# Nanobody variants against a RelE/ParE family toxin

The nanobody covered a mostly helical face of its target, a type II toxin-antitoxin system RelE/ParE family toxin from Streptomycetaceae. This face had a hydrophobic middle, bordered by charged side chains and loops. All structures and binding outcomes here were computed, and none was measured.

Target sequence: MSGFDDAPDHEDGEDDPIVLSPQVEEFLDDPSTPAEVFSAVVAFLVDLRENPFPHLSMPVPGRPGMHSAPLRRDVGLVEYAVDEEADPPRVYVSRILRAD

Starting nanobody: QVQLQESGGGLVQAGGSLRLSCTTSGRTSSTEADSWFRQAPGEEREFVGAIVPALGLTYYADSVKGRFTISRDNAKNTFYLQMNSLKTEDTAVYYCAAAPYILGFEEEDFDYWGQGTQVTVSS

Here is the predicted structure of the unmutated complex.
Amino acid sequence: MSGFDDAPDHEDGEDDPIVLSPQVEEFLDDPSTPAEVFSAVVAFLVDLRENPFPHLSMPVPGRPGMHSAPLRRDVGLVEYAVDEEADPPRVYVSRILRAD
Amino acid sequence: QVQLQESGGGLVQAGGSLRLSCTTSGRTSSTEADSWFRQAPGEEREFVGAIVPALGLTYYADSVKGRFTISRDNAKNTFYLQMNSLKTEDTAVYYCAAAPYILGFEEEDFDYWGQGTQVTVSS
Repeated sequence: MSGFDDAPDHEDGEDDPIVLSPQVEEFLDDPSTPAEVFSAVVAFLVDLRENPFPHLSMPVPGRPGMHSAPLRRDVGLVEYAVDEEADPPRVYVSRILRAD
Repeated sequence: QVQLQESGGGLVQAGGSLRLSCTTSGRTSSTEADSWFRQAPGEEREFVGAIVPALGLTYYADSVKGRFTISRDNAKNTFYLQMNSLKTEDTAVYYCAAAPYILGFEEEDFDYWGQGTQVTVSS
């Protein structure tokens, strides 16, 4: 459990505002995912750590508290929720929706 | 200007292991992706794998998945390629590369490159 992160000052969940759902974790571990799709998703997650409210995000109709944002190169969408009550705000990335 | 330097290349028997290191120096903000590529004689340079340090995530080409592991030591400004279960087809010049921004994992998406280190796998 603690062995995946051996650097003393590495952010091990305590400073990390991003929480990934099991679907998103499975996606990131899937070796069949094309590099173009994987790189677009990780680029978005890096940006989300800097700003949990990117200008391109939109509320998901019919799902209060959920947001979606497009991935680069039109490869899909990412759905996430923001807990603004947390300090710093915490982001729950729930689903990746591929365009193909 | 960021400088990358590979080390650890050499001759190894098939089935063996070898660890490559890539040390960064110079003035740089954090890179979003650190990567390894390789080039066999007469072939184009091919992607081997990458690490995204901010997320602790790695991604590998199918040909090396399960055999190669990328890691990073932030204190030493060094990232590594651990190569296990080596095959003769892994013989190549290995290059480390880094990108300040993740655009993709193609050769042209990386801004900084090392000069290469030879890995030779004998049968």

Numbering is sequential along each chain, with no antibody scheme applied. In the starting model, the binder's CDR2 lay against target L28, A35, F38, V42, L45 and V46. CDR3 met target F38, S39, V42 and A43 and reached the loop carrying R72 and R73. Each candidate was made from and compared with the working design, the best one so far, which at first was the starting nanobody.

## 1. Y59W and F105V

Binder Y59, in CDR2, hydrogen-bonded to the backbone of target T33 and A35 and rested against A35 and F38. Binder F105, in CDR3, touched target F38 and S39. With tryptophan and valine in their places, the candidate was far less likely to bind, by the model. No reliable pose emerged. Enlarging one aromatic side chain and removing the other may both have spoiled the fit around target F38.

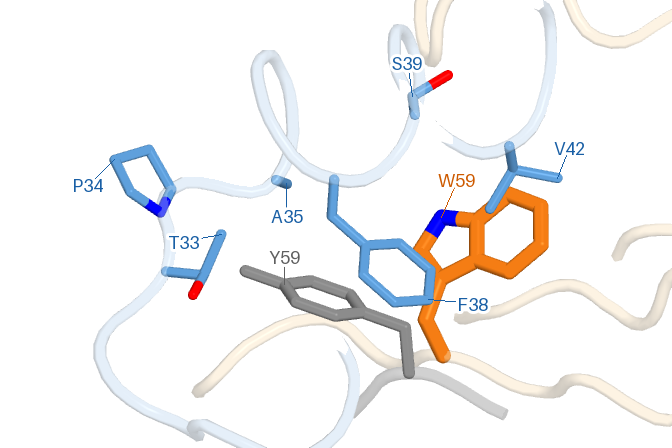
Y59W beside target T33, A35 and F38, with the old side chain gray, the new one orange and target residues blue. Throughout, dashed lines are the polar contacts of just the one model drawn; the description keeps to bonds found in a majority of the models.

## 2. L57F and I102H

In CDR2, binder L57 leaned on target L28. In CDR3, I102 contacted target V42 and A43 and made a backbone hydrogen bond to R72. Swapping in phenylalanine and histidine gave a much poorer predicted binder, whose placement was uncertain. A polar histidine might suit that hydrophobic patch badly, although the bulkier ring at 57 could also have been responsible.

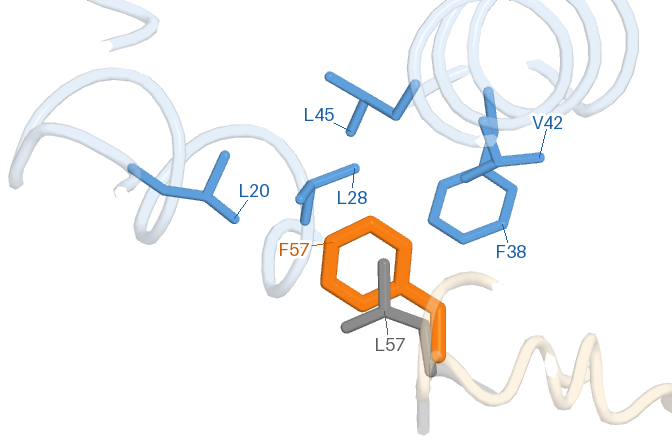
L57F laid onto the working design's pose, near target L28, F38 and V42.

## 3. L57A

This mutation trimmed the binder leucine touching target L28 down to a methyl group. The modelled chance of binding fell sharply, and no dependable complex remained. In this sequence background, the leucine apparently helped to seat CDR2, perhaps through its hydrophobic contact.

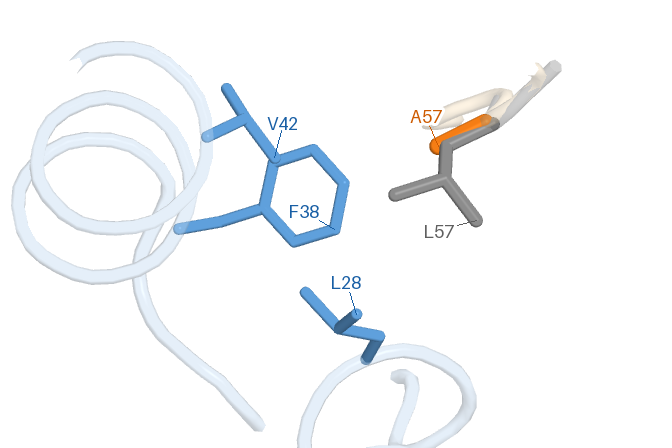
L57A overlaid on the working design's pose, with target L28, F38 and V42.

## 4. Y59L and L103I

Leucine replaced binder Y59, which bonded to the target backbone at T33 and A35. Isoleucine replaced CDR3 residue L103, which had a backbone hydrogen bond to target R73. The result was a far poorer predicted binder with no trustworthy pose. Leucine cannot reproduce tyrosine's side-chain hydrogen bonds, and a beta-branched residue at 103 might have disturbed the loop.

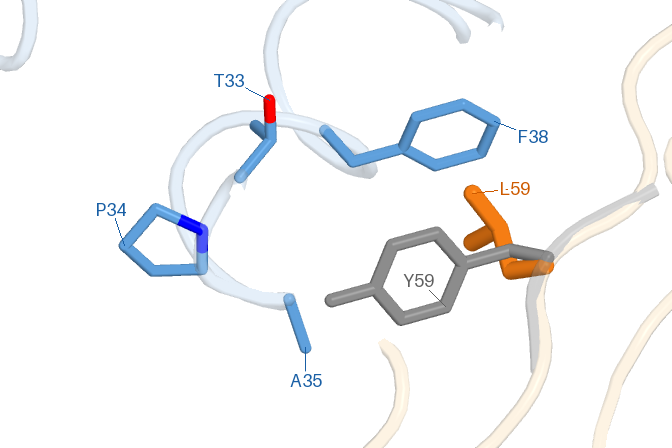
Y59L placed on the working design's pose, beside target T33, A35 and F38.

## 5. T31I and L57S

Binder T31, in CDR1, had no consistent contact with the target, while L57 sat against target L28. Making the first hydrophobic and the second small and polar left the candidate much less likely to bind in the model. Its contacts could not be read reliably. Losing the leucine may have been enough, as in candidate 3, so little could be concluded about T31I.

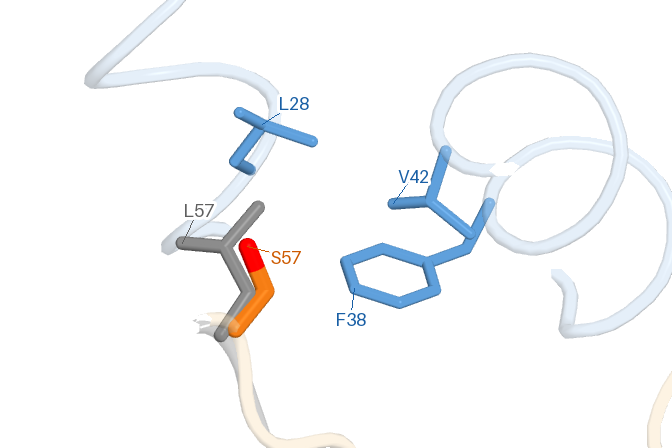
L57S superimposed on the working design's pose, near target L28, F38 and V42.

## 6. Y59I and L103Y

Binder Y59 gave up the ring that lay on target A35 and F38, while L103, linked by a backbone hydrogen bond to target R73, gained a ring. The model rated binding far less likely and settled on no clear arrangement. Isoleucine lacks both the flat face and the hydroxyl of tyrosine, a plausible cause that could not be separated from L103Y.

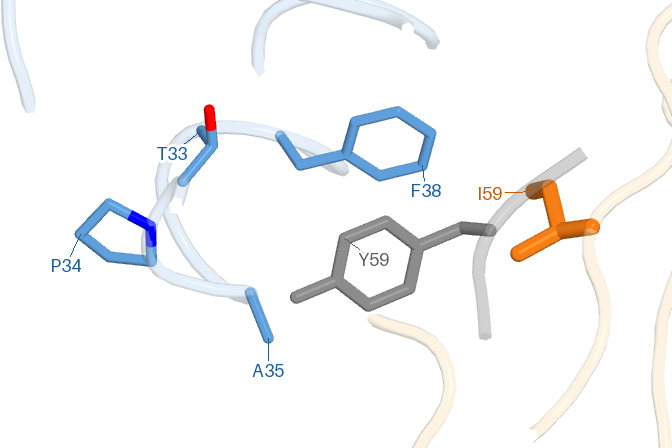
Y59I next to target T33, P34, A35 and F38.

## 7. Y59F

Phenylalanine kept the binder ring that touched target A35 and F38, removing only the hydroxyl available to the T33 and A35 backbone. This candidate was a much poorer predicted binder and lacked a convincing pose. Because nothing else changed, the hydroxyl itself seemed important, probably because its hydrogen bonds fixed CDR2 against the target.

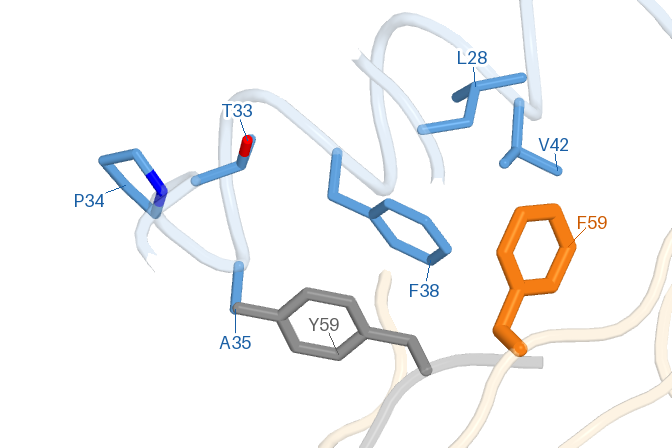
Y59F among target T33, P34, A35 and F38.

## 8. L55E

Binder L55, in CDR2, nestled against target V42, L45 and V46. With glutamate there, predicted binding became far less likely. No firm pose was available, but the probable cost was placing a carboxylate, which favors water, on a hydrophobic patch.

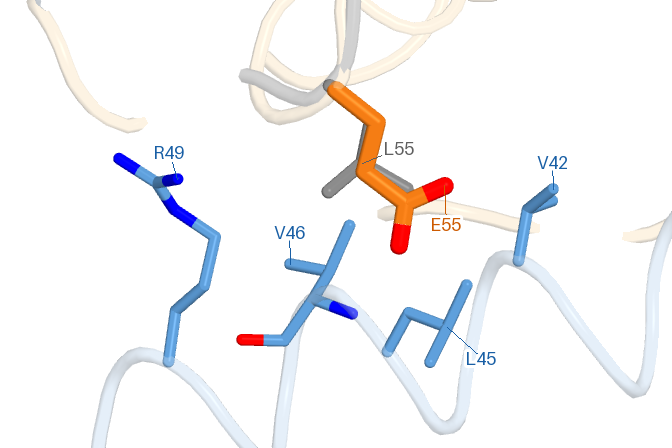
L55E laid onto the working design's pose, facing target V42, L45, V46 and R49.

## 9. P100D

Aspartate replaced binder P100, a CDR3 residue with no lasting target contact. The candidate was a better predicted binder and became the working design. D100 made no steady contact either, so the interface did not explain the gain. Removing proline's backbone constraint may have let CDR3 take a more suitable shape.

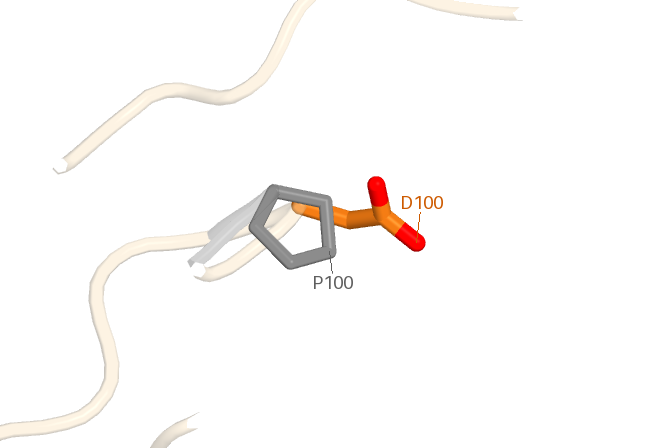
P100D on the binder, with no target residue close enough to be drawn.

## 10. T58K and F105L

In CDR2, binder T58 only grazed target F38, whereas F105 lay against both F38 and S39. Lysine and leucine at these positions made binding far less likely, by the model, and left the pose unresolved. Leucine may have been a poor substitute for the flat ring, or the long, charged lysine may have disrupted CDR2.

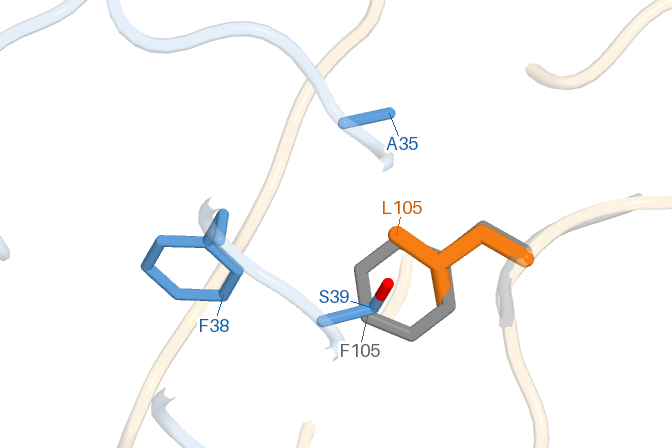
F105L overlaid on the working design's pose, with target A35, F38 and S39.

## 11. L55F and L57Q

Both CDR2 leucines changed: L55, which covered target V42, L45 and V46, and L57, which met target L28. A much poorer predicted binder resulted, with no dependable docking position. Extra bulk at 55 and a polar amide at 57 could each have upset the loop's hydrophobic fit.

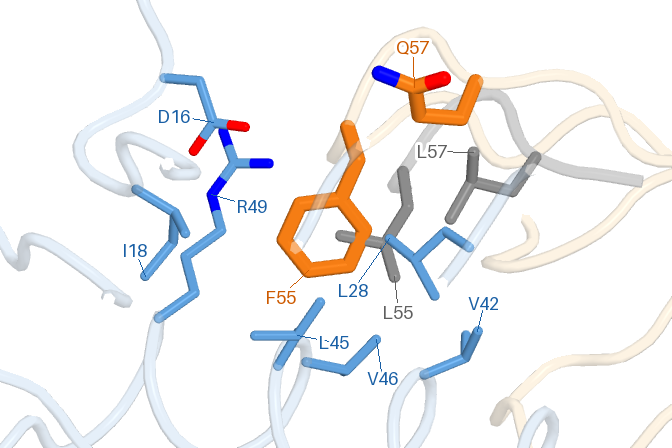
L55F and L57Q near target L28, V42, L45 and V46.

## 12. F105Y

This mutation added a hydroxyl to the binder ring resting on target F38 and S39. By the model, the candidate was far less likely to bind, and its contacts were uncertain. The site may have offered neither room nor a hydrogen-bond partner for the added group. Together with Y59F, this suggested that phenylalanine and tyrosine were not interchangeable at either position.

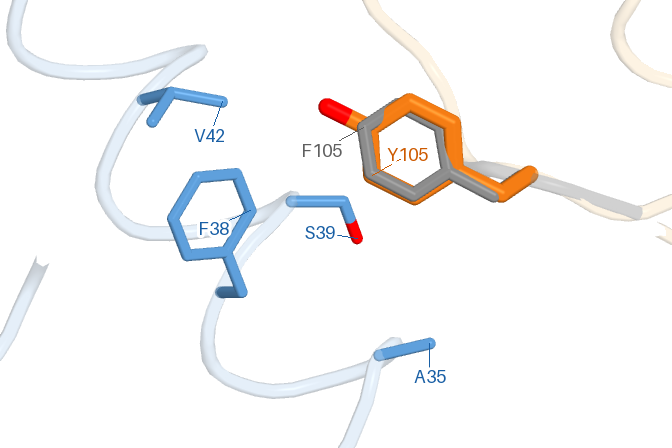
F105Y placed on the working design's pose, beside target A35, F38, S39 and V42.

## 13. L57G and Y59N

Glycine removed the binder side chain touching target L28, and asparagine replaced the tyrosine bonded to target T33 and A35. The pair produced a far poorer predicted binder that the model could not place reliably. Asparagine can form hydrogen bonds but was probably too short to reach the same partners, and glycine may have loosened CDR2.

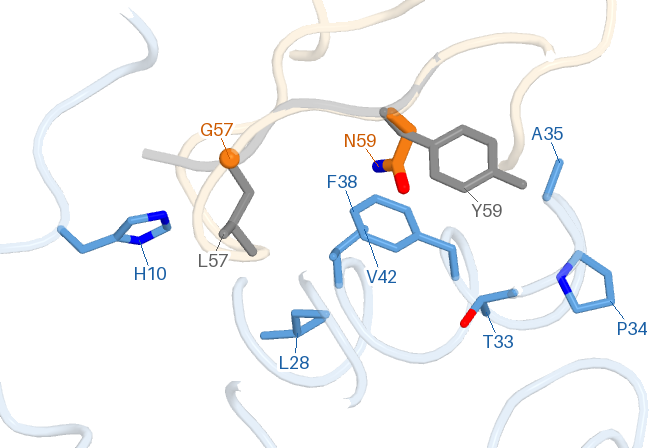
Y59N and L57G superimposed on the working design's pose, near target L28, T33, A35 and F38.

## 14. Y101R

Binder Y101, in CDR3, had no persistent contact with the target. Arginine there made the candidate more likely to bind in the model. R101 formed a salt bridge with target D47, and its positive charge plausibly suited this acidic edge of the helix, which also carried E50. Y101R joined P100D in the working design.

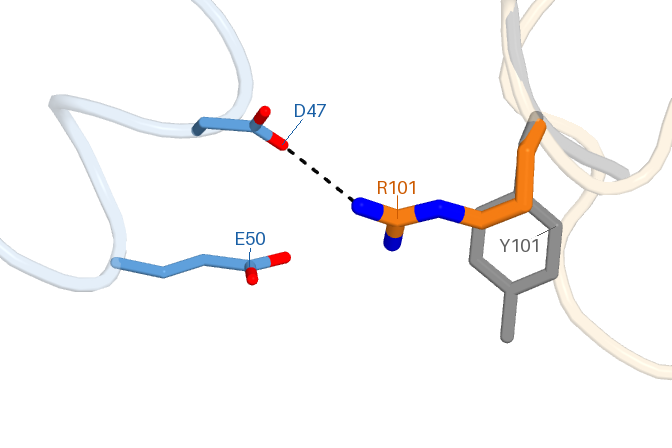
Y101R alongside target D47 and E50.

## 15. G104S

Serine replaced binder G104, a CDR3 residue that just brushed target S39 and R73. The predicted likelihood of binding was essentially unchanged. S104 made the same glancing contacts. Elsewhere, binder A54 gained a backbone hydrogen bond to target R49, while binder I102 lost its bond to target R72. These changes may have offset each other, and the mutation was not kept.

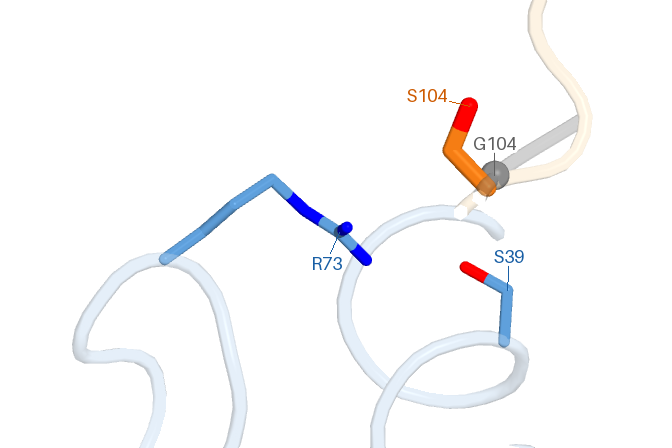
G104S with target S39 and R73.

## 16. D34L and L57A

Binder D34, in CDR1, had no regular target contact and became leucine, while L57, against target L28, became alanine. This was a better predicted binder, and both mutations entered the working design.

L34 had no regular target contact either, and A57 now touched target M1. Binder V52 regained its contact with target V42, as did framework K65 with target P31. Replacing a charge at 34 may have improved the nanobody's internal packing and helped its loops settle. However, L57A had been very costly alone in candidate 3, which lacked P100D and Y101R as well as D34L. Its effect apparently depended on context, and neither new mutation could take sole credit.

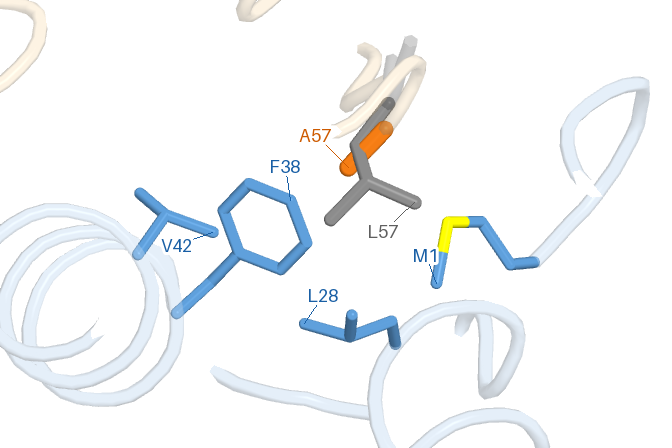
L57A near target M1, L28, F38 and V42.

## 17. A57W and L103W

Tryptophan replaced both binder A57, which touched target M1, and L103, which by now only skimmed target R72 and R73. Modelled binding became much less likely, and no credible pose was found. Either large ring could have crowded the interface or distorted its own loop.

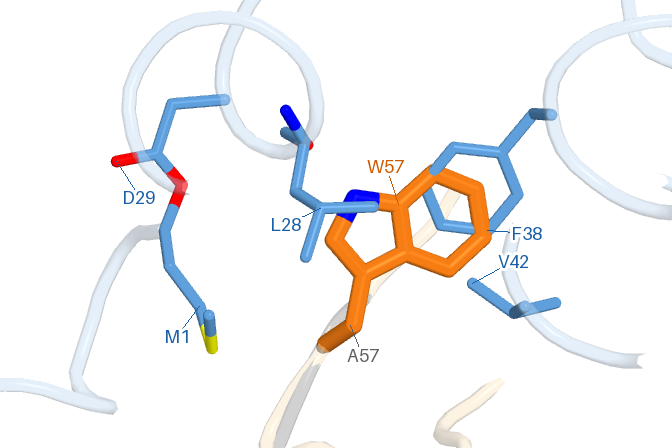
A57W laid onto the working design's pose, among target M1, L28, D29 and F38.

## 18. L55F and L103E

Binder L55, seated on target V42, L45 and V46, became phenylalanine. L103, in light contact with target R72 and R73, became glutamate. The candidate was a poorer predicted binder, and its pose shifted. F55 kept target L45 and V46 and reached I18 and R49, but lost V42. E103 made a backbone hydrogen bond to target R72, with no salt bridge seen. The larger ring may have displaced CDR2, although the glutamate could have contributed too.

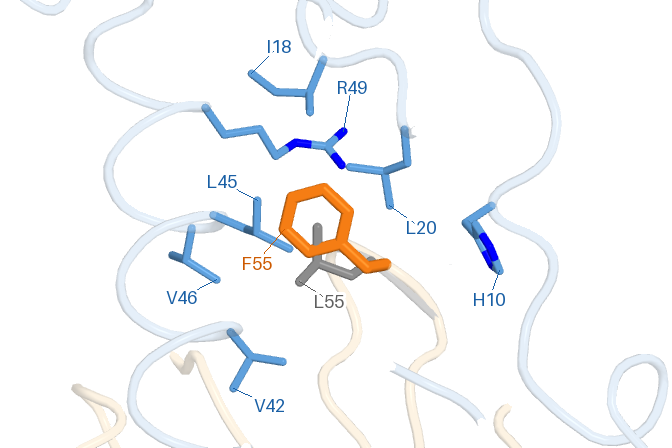
L55F beside target I18, V42, L45, V46 and R49.

## 19. I102V

Binder I102 lay against target S39, V42 and A43, with a backbone hydrogen bond to R72. Shortening it by one carbon left the candidate less likely to bind, by the model. V102 kept the hydrogen bond and the A43 contact but no longer reached S39 or V42, which suggested that isoleucine's extra length filled useful space.

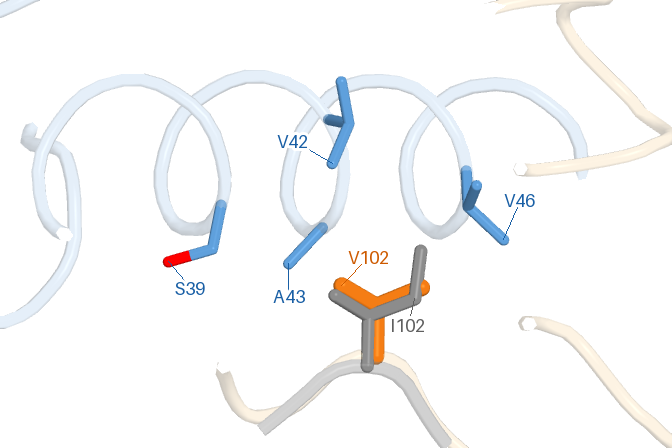
I102V facing target S39, V42, A43 and V46.

## The best design and what this target wants

The best design was candidate 16, carrying D34L, L57A, P100D and Y101R. It was a far better predicted binder than the start, with a confidently modelled interface.

Final nanobody: QVQLQESGGGLVQAGGSLRLSCTTSGRTSSTEALSWFRQAPGEEREFVGAIVPALGATYYADSVKGRFTISRDNAKNTFYLQMNSLKTEDTAVYYCAAADRILGFEEEDFDYWGQGTQVTVSS

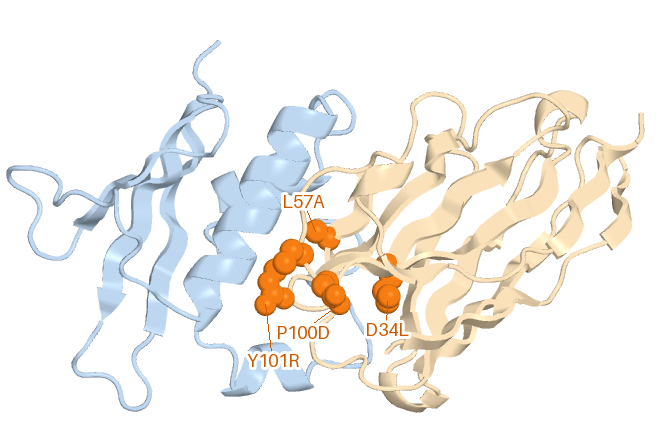
The whole final complex, with the target pale blue, the binder pale orange and side chains that differ from the start as orange spheres.

The predictions favored closely fitted hydrophobic side chains along the target helix: leucine at binder 55 for target V42, L45 and V46, isoleucine at 102 for target S39, V42 and A43, and phenylalanine at 105 for target F38 and S39. At binder 59 they favored tyrosine, with its ring on target F38 and its hydrogen bonds to the T33 and A35 backbone. Around this core, binder E32, V52 and A54 touched target V46, V42 and R49, respectively, while binder T58 and K65 hydrogen-bonded to target S2 and the P31 backbone.

The model also preferred arginine at binder 101, although its salt bridge to target D47 was not among the final design's steady contacts. It favored aspartate over proline at 100, and leucine at 34 paired with alanine at 57. Neither 100 nor 34 held the target directly, so both may have acted through the binder's shape.

The changes to avoid, by these predictions, were removing the hydroxyl at 59, adding one at 105, putting an acid at 55, shortening 102, and trimming 57 without the accompanying mutations. Aromatic rings at 55 and 57 also fared poorly, though they were only tried alongside other changes.